# A nanobody against an ArsR family transcriptional regulator

The target is an ArsR family transcriptional regulator from a Nitrososphaerota archaeon.

Target sequence: MENQKIKKAILTAMADPEMVNIINSTMYQSKSVYDIIMETKMPHTTAYRKIKWLVEQDLLVVDRICITDEGKKYSLFLSVFRSIVVKYENMKIVIETEQNIDPVNRLTERFFSL

Starting nanobody, numbered sequentially along the chain: EVQLVESGGGQVETGGSLRLSCQASGSTEPPSLSAWFRQRPGKEREFVATISRGGVLITYGSSVKGRFTISRDNAKSTVYLQMNSLKPEDTAVYYCYAAYFGGGSWGQGTQVTVSS

Co-folded model of the target and the binder:
């Protein structure tokens, strides 16, 4: 993804309180759509649409795949960034980020999931 | 269901290069995360490299950093691993992995053998 495209996506997400809530919900722990809905209290249709958009923009990632006791699969989502700082300096927007993910541990989870 | 097929493995001498490809079929969208793992003889499967859907997140295992490059071509549904400055310890079966919104898939693996 081009640097300008990710900057625009970050600014768009930061301007949307519901997207900010999704990012906050998934910053320190990967969560399912159900868990995000329960924590943020947003409507299911809204949550699904915005989570999908955040994944498309590379602001969320599918961190791991879980399997229920009944054998159904579901995804856990994690914020790509641990921190986002937007600055307006020298007549320019500057975005500083700290990445959040360790995909090695997340990608192998299906061997350890119950 | 998504199927992943690795290609580009083979034999190469120390210091040589290979490019692995992982082509996906059965999905209409790019994966959220793509990765390469490898299994060296007598060892557990280990992380090699990962790339997120938009390329924002790219990480490498410490033993390959600086020598290997992961990239993707979403139009071709393909993820690449460019392997340079190969060493005998890079000898392994290389596996690709893709995580989608609804689940993940592993490829069957491709053998890379680096002779001294």
């Amino acid at each position: 993804m081009e640097n300008q495209k990710i900057k625009k996506a970050i600014l768009t997400a930061m301007a949307d309180p519901e997207m900010v809530n999704i990012i906050n919900s998934t910053m320190y722990q990967s969560k399912s759509v159900y868990d995000i809905i329960m924590e943020t209290k947003m409507p299911h249709t809204t949550a699904y649409r915005k989570i999908k958009w955040l994944v498309e923009q590379d602001l969320l990632v599918v961190d791991r795949i879980c399997i229920t006791d009944e054998g159904k699969k579901y995804s856990l989502f994690l914020s790509v960034f641990r921190s986002i700082v937007v600055k307006y300096e020298n007549m320019k927007i500057v975005i500083e980020t700290e990445q959040n993910i360790d995909p090695v541990n997340r990608l192998t989870e299906r061997f350890f999931s119950l | 269901e998504v199927q992943l097929v690795e290609s580009g493995g083979g034999q190469v001498e120390t210091g040589g290069s290979l490019r692995l490809s992982c082509q996906a079929s059965g999905s209409t969208e790019p994966p959220s995360l793509s990765a390469w793992f490898r299994q060296r003889p007598g060892k557990e499967r280990e992380f090699v490299a990962t790339i997120s859907r938009g390329g924002v997140l790219i990480t490498y295992g410490s033993s390959v950093k600086g020598r290997f490059t992961i990239s993707r071509d979403n139009a071709k549904s393909t993820v690449y691993l460019q392997m340079n400055s190969l060493k005998p310890e890079d000898t392994a079966v290389y596996y690709c992995y893709a995580a989608y919104f609804g689940g993940g898939s592993w490829g069957q693996g491709t053998q890379v053998t680096v002779s001294s």

Every structure and outcome here is a model's prediction rather than an experimental finding.

## 1. L57I

Binder L57, in CDR2, rests against target I101. Predicted binding after L57I is reduced relative to the template, the best design so far. The variant cannot be placed reliably on the target. Both side chains are hydrophobic, so isoleucine's branching near the backbone may be the difficulty.

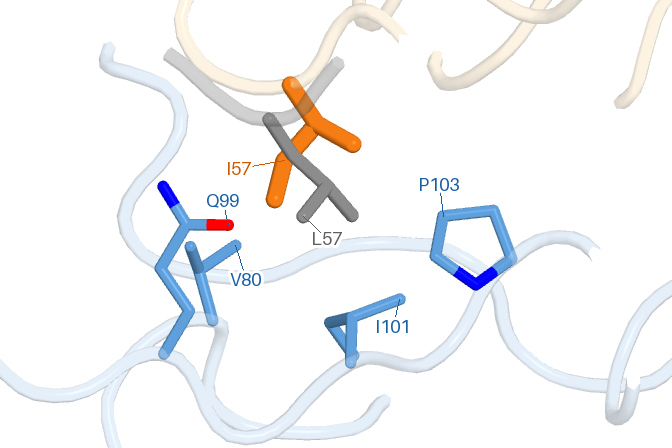
L57I, with the old side chain gray, the new one orange, and target V80, Q99, I101 and P103 blue. Each close-up shows one of several predicted models, with close polar atoms joined by dashes; some don't hold up in repeat predictions, and the text doesn't count them.

## 2. Y100N/G103A

In CDR3, Y100 and G103 graze target I65 and S75, and Y100 also brushes V62. Y100N/G103A is predicted to impair binding severely. No dependable pose emerges. The ring, the glycine or both may support the loop's shape despite making little contact.

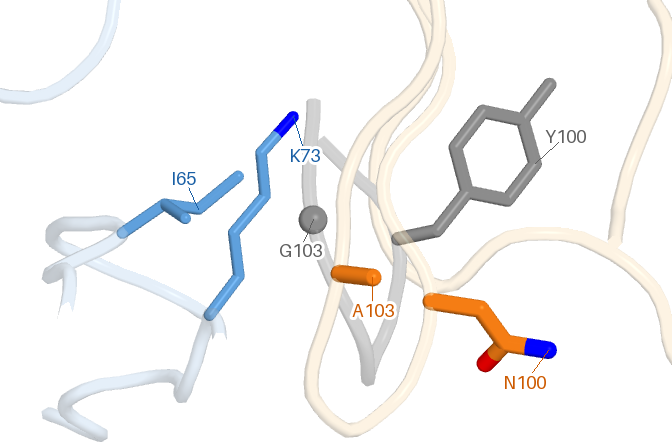
Y100N/G103A beside target I65 and K73.

## 3. L33M

In CDR1, L33 lies against target V61. If L33M is applied, binding is expected to stay about level, and the template stands. Methionine meets the same valine, suggesting that either hydrophobic chain serves.

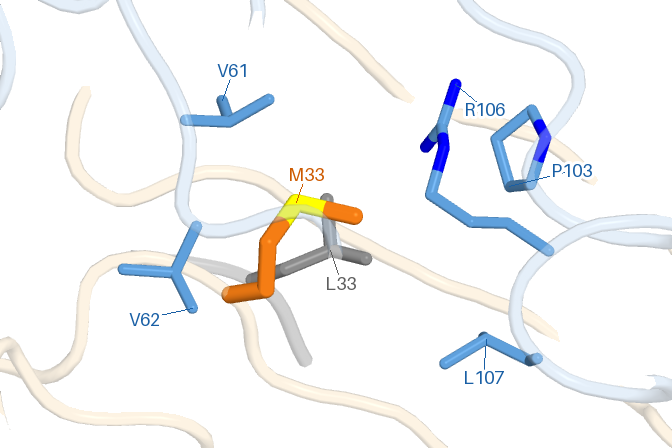
L33M with target V61, V62 and L107.

## 4. S52K/V56K

In CDR2, S52 hydrogen-bonds to target D58. Binder V56 nestles against target I6, D58 and F81, its backbone bonding to D58 and Q99. S52K/V56K is a large predicted setback, leaving no trustworthy pose. Although lysine complements aspartate in charge, these long chains probably disrupt a close fit built on small residues.

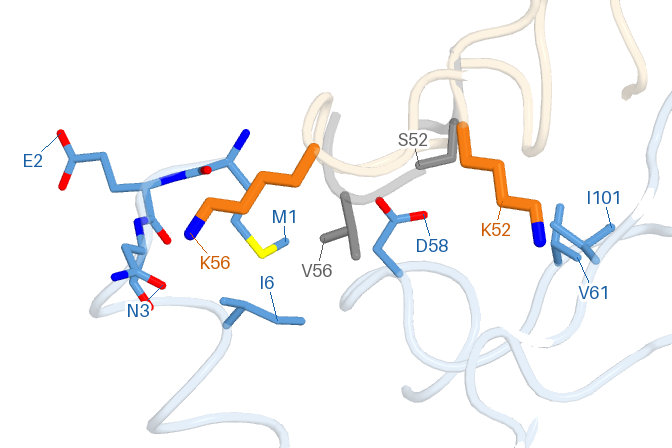
S52K/V56K laid onto the earlier design's pose, near target I6, D58 and V61.

## 5. Y97A

Y97, at the base of CDR3, only skims target I65. The predicted effect of Y97A on affinity is beneficial, and the variant becomes the template.

Alanine settles against target F112. Elsewhere, binder E29 gains a salt bridge to target K52, the Y100 backbone bonds to target S75, and F101 reaches target V33. Removing the bulky ring may let CDR3 seat more closely.

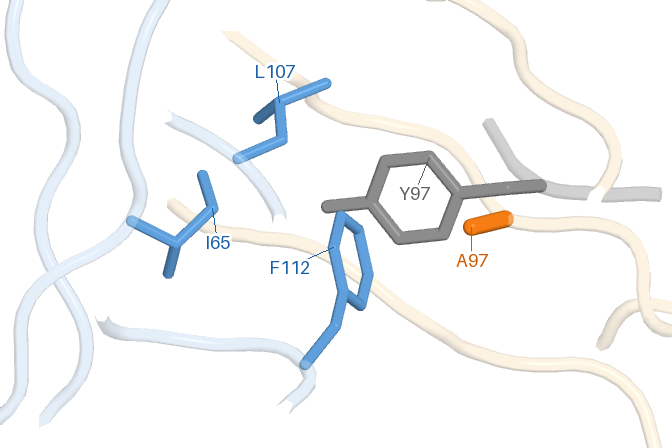
Y97A with target I65, L107 and F112.

## 6. A97I/G104E

Binder A97 contacts target F112, while G104 in CDR3 brushes target I65 and K73. Computed binding after A97I/G104E is reduced.

Isoleucine meets target F111, and glutamate forms a salt bridge with target R110. However, binder Y100 loses its bond to S75, and F101 leaves target V33 and Y48. The added bulk may unseat CDR3, costing more than the new ion pair returns.

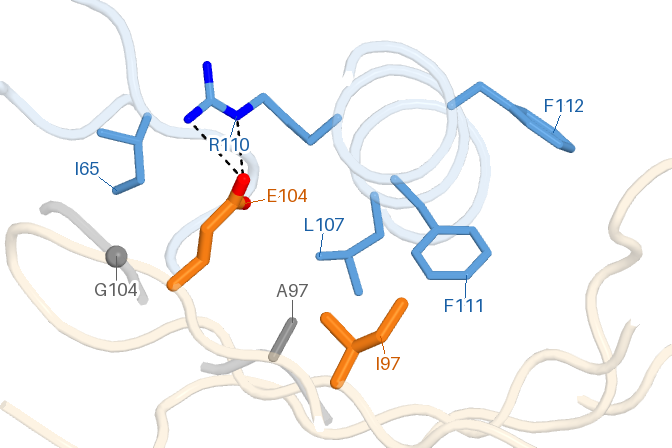
A97I/G104E with target R110, F111 and F112.

## 7. G54K/V56K

Binder G54 and V56 both bond to target D58 through their backbones, and V56 also touches target I6 and F81. G54K/V56K is predicted to weaken binding greatly, and no reliable complex results. The substitution shared with step 4, V56K, is a suspect, but it is not tested alone.

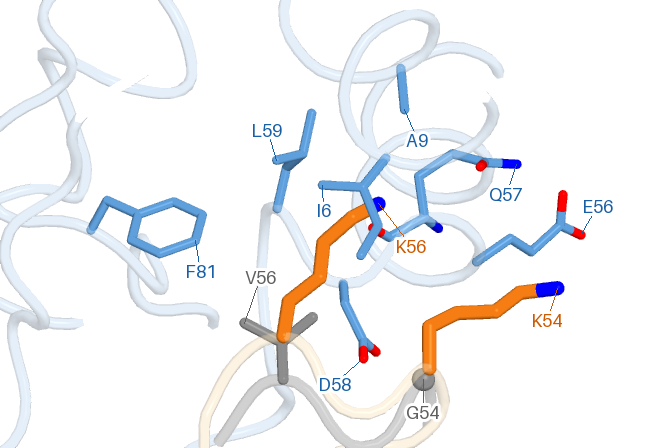
G54K/V56K near target I6, E56, D58 and F81.

## 8. G104W/S105K

Binder G104 sits at the fringe of target I65 and K73, and its neighbour S105 has no lasting contact. With G104W/S105K, binding is expected to fall sharply. The variant has no settled placement, so contacts cannot show whether bulk or charge is responsible.

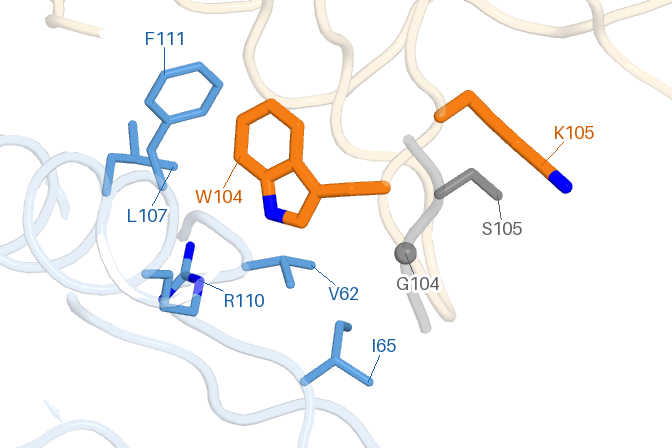
G104W/S105K near target I65, R110 and F111.

## 9. T59D/G102W

T59 in CDR2 grazes target V104, and G102 in CDR3 skims the target strand from K73 to S75. T59D/G102W is a predicted improvement, and both substitutions enter the template.

The new contacts remain faint, aspartate with target I101 and tryptophan with K73 and S75. Binder V56 gains target V80, while the E29 salt bridge and the F101 contact with V33 disappear. These changes do not explain the gain, and neither substitution can be credited alone.

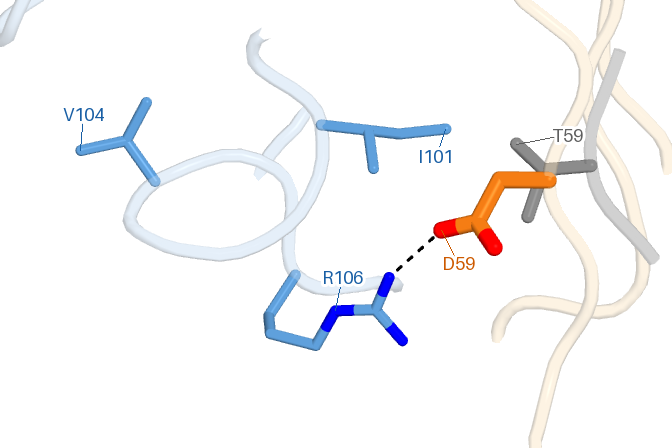
T59D with target I101, V104 and R106.

## 10. G54S

The backbone of binder G54 bonds to target D58. The modelled effect of G54S on affinity is detrimental. Serine keeps that bond and adds another to D58, but binder V56 loses its own backbone bond to the aspartate. Glycine probably allows the turn to wrap this residue more favorably.

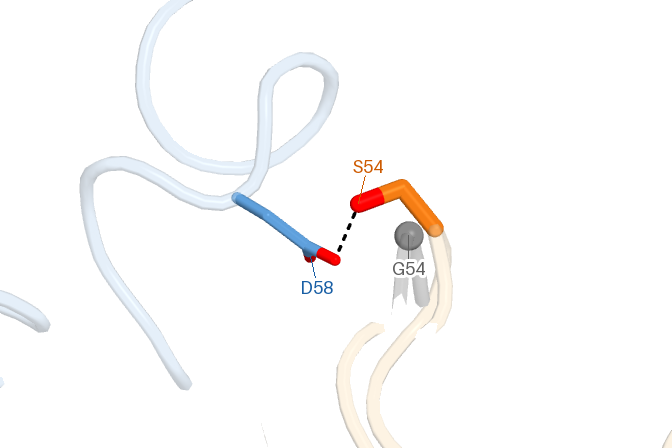
G54S beside target D58.

## 11. G54S/G104H

Binder G54 holds target D58, while G104 lightly contacts target I65 and K73. Predicted binding after G54S/G104H is greatly reduced.

Serine again bonds to D58, and histidine leans on target F111. The binder shifts, pulling its S32 and L33 off target V62 and V61. The loss exceeds that of G54S alone, suggesting that histidine adds a cost in this setting.

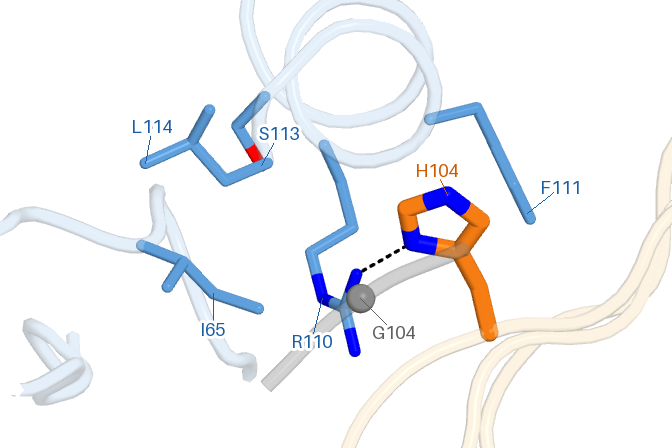
G104H with target I65, R110 and F111.

## 12. G54S/F101I

Binder G54 bonds to target D58. F101 in CDR3 lies among target Y48, I51, K52 and F77, its backbone bonded to S75. G54S/F101I is predicted to impair binding heavily.

Serine engages D58 as before. Isoleucine keeps K52, F77 and S75 and adds V55, but loses Y48 and I51, and binder G103 loses a backbone bond to S75. A smaller, branched chain probably fills this pocket less well, compounding the cost of G54S.

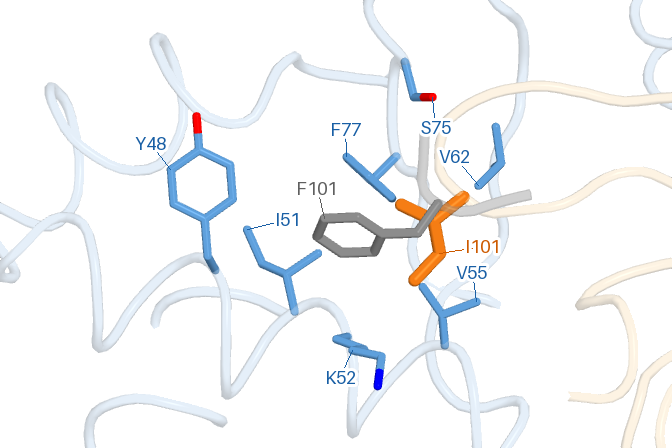
F101I among target Y48, I51, K52, V55 and F77.

## 13. F101W/G103Y

Binder F101 occupies the same pocket, and the G103 backbone bonds to target S75. If F101W/G103Y is applied, binding is expected to go down.

Tryptophan retains target I51, K52 and F77 but not Y48. Tyrosine gives up the S75 bond and merely brushes target I65 and K73. Either an oversized ring or the loss of glycine's flexibility could be responsible.

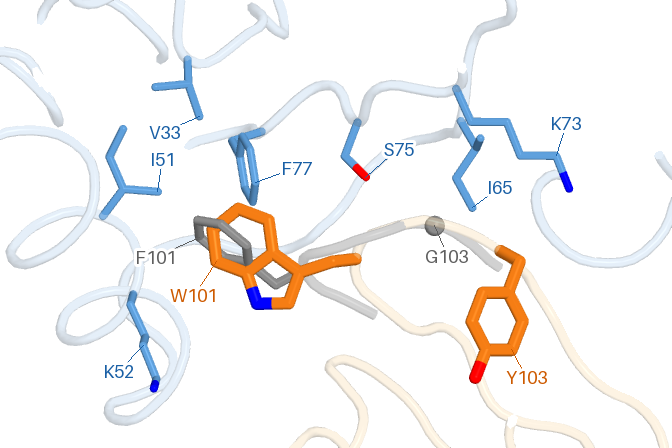
F101W/G103Y with target I51, K52, S75 and F77.

## 14. R53S

In CDR2, R53 lies against target E56. R53S is a roughly neutral change for predicted binding and is not retained at this step.

Serine's backbone bonds to target D58, and binder E29 regains its salt bridge, while contacts with target V80 and I65 lapse. The gains and losses appear to cancel.

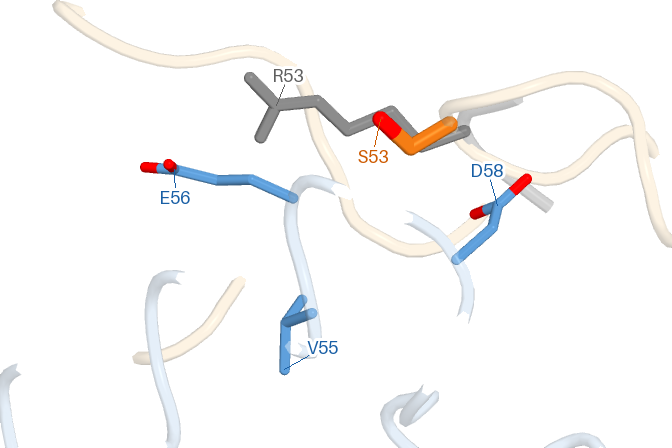
R53S with target V55, E56 and D58.

## 15. R53S/G104H

Binder R53 contacts target E56, and G104 skims target I65 and K73. The predicted effect of R53S/G104H on affinity is strongly beneficial, and the pair joins the template.

The pose shifts. Serine touches E56 and bonds through its backbone to D58, while histidine rests against target I65 and F112. Binder P30, L33 and F47 gain target E56, V62 and N105 respectively, and binder E29 no longer sits close to the like-charged E56.

Because R53S alone is neutral, histidine appears to supply the gain here, yet it fares badly alongside G54S. Its value probably depends on a CDR2 loop that can accommodate the new pose.

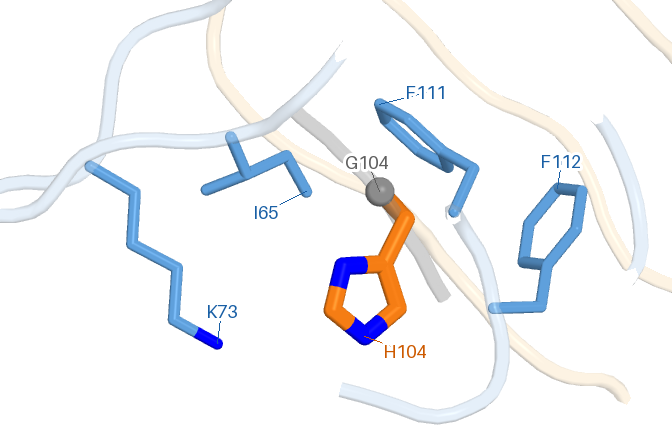
G104H with target I65, K73, F111 and F112.

## 16. S53R/W102S

Binder S53 engages target E56 and D58, while W102 grazes target K73 and S75. Modelled binding after S53R/W102S is much reduced.

Arginine keeps both contacts, and serine just reaches S75. However, binder P30 and L33 lose their hold on target E56, V61 and V62, and binder E29 again approaches E56. Arginine may oppose the shifted pose, although removing tryptophan could also matter.

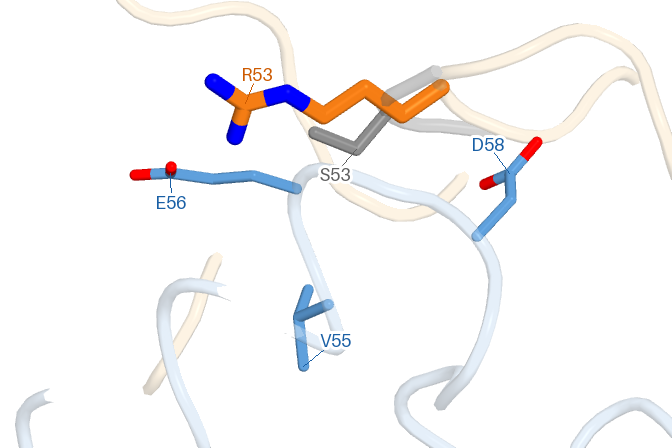
S53R with target V55, E56 and D58.

## 17. E29T/F101D

In CDR1, E29 touches target K52. Binder F101 fills the pocket of target V33, I51, K52, V55 and F77 and pairs with the S75 backbone. E29T/F101D is predicted to impair binding severely.

The binder adopts a different pose, in which threonine has no stable partner and aspartate only brushes target V62, I65 and R110. A charge in the largely hydrophobic pocket is the likely cause, though its effect is not separated from that of E29T.

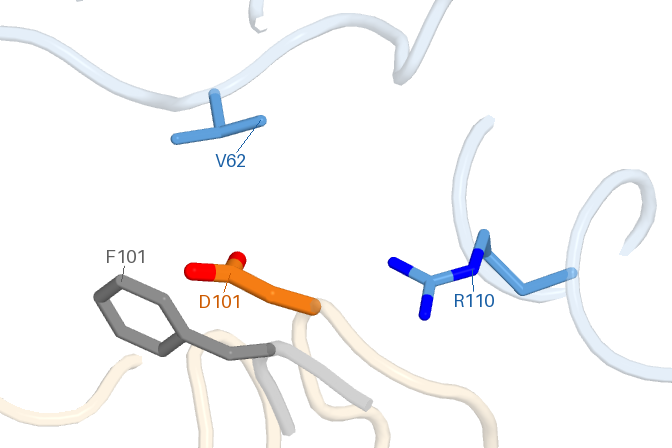
F101D near target V62 and R110, with the old binder laid onto the new pose.

## What the target asks of a binder

The best design comes from step 15 and carries R53S/T59D/Y97A/G102W/G104H. It is predicted to bind far better than the starting nanobody, with a confidently modelled interface.

Final sequence: EVQLVESGGGQVETGGSLRLSCQASGSTEPPSLSAWFRQRPGKEREFVATISSGGVLIDYGSSVKGRFTISRDNAKSTVYLQMNSLKPEDTAVYYCAAAYFWGHSWGQGTQVTVSS

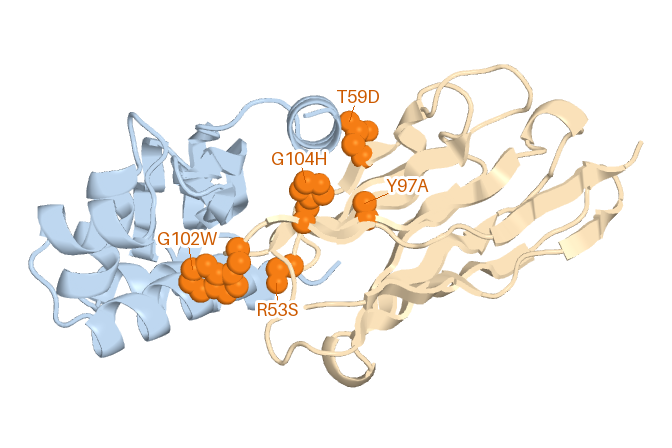
The final complex, with the target pale blue, the binder pale orange, and side chains that differ from the start as orange spheres.

The predictions favor a compact CDR2 turn around target D58, with serine at binder positions 52 and 53, glycine at 54 and 55, valine at 56 and leucine at 57. They also favor phenylalanine at 101, its ring beside target I51 and F77 and its backbone paired with S75. In CDR1, S32 and a hydrophobic residue at 33 hold target V62 and V61.

Against the target helix bearing T108 and F112, the preferred arrangement is a small alanine at binder position 97, supported by framework F37, F47 and W106. Histidine at 104 is favored when accompanied by S53, and D59 and W102 are supported only as a pair.

The predictions disfavor lysines in the CDR2 turn, serine at 54 and isoleucine at 57. Every variant replacing binder Y100, F101 or G103 also fares worse, although each carries two substitutions. An added hydrogen bond or salt bridge is not expected to help when it displaces the backbone bonds to target D58 or S75.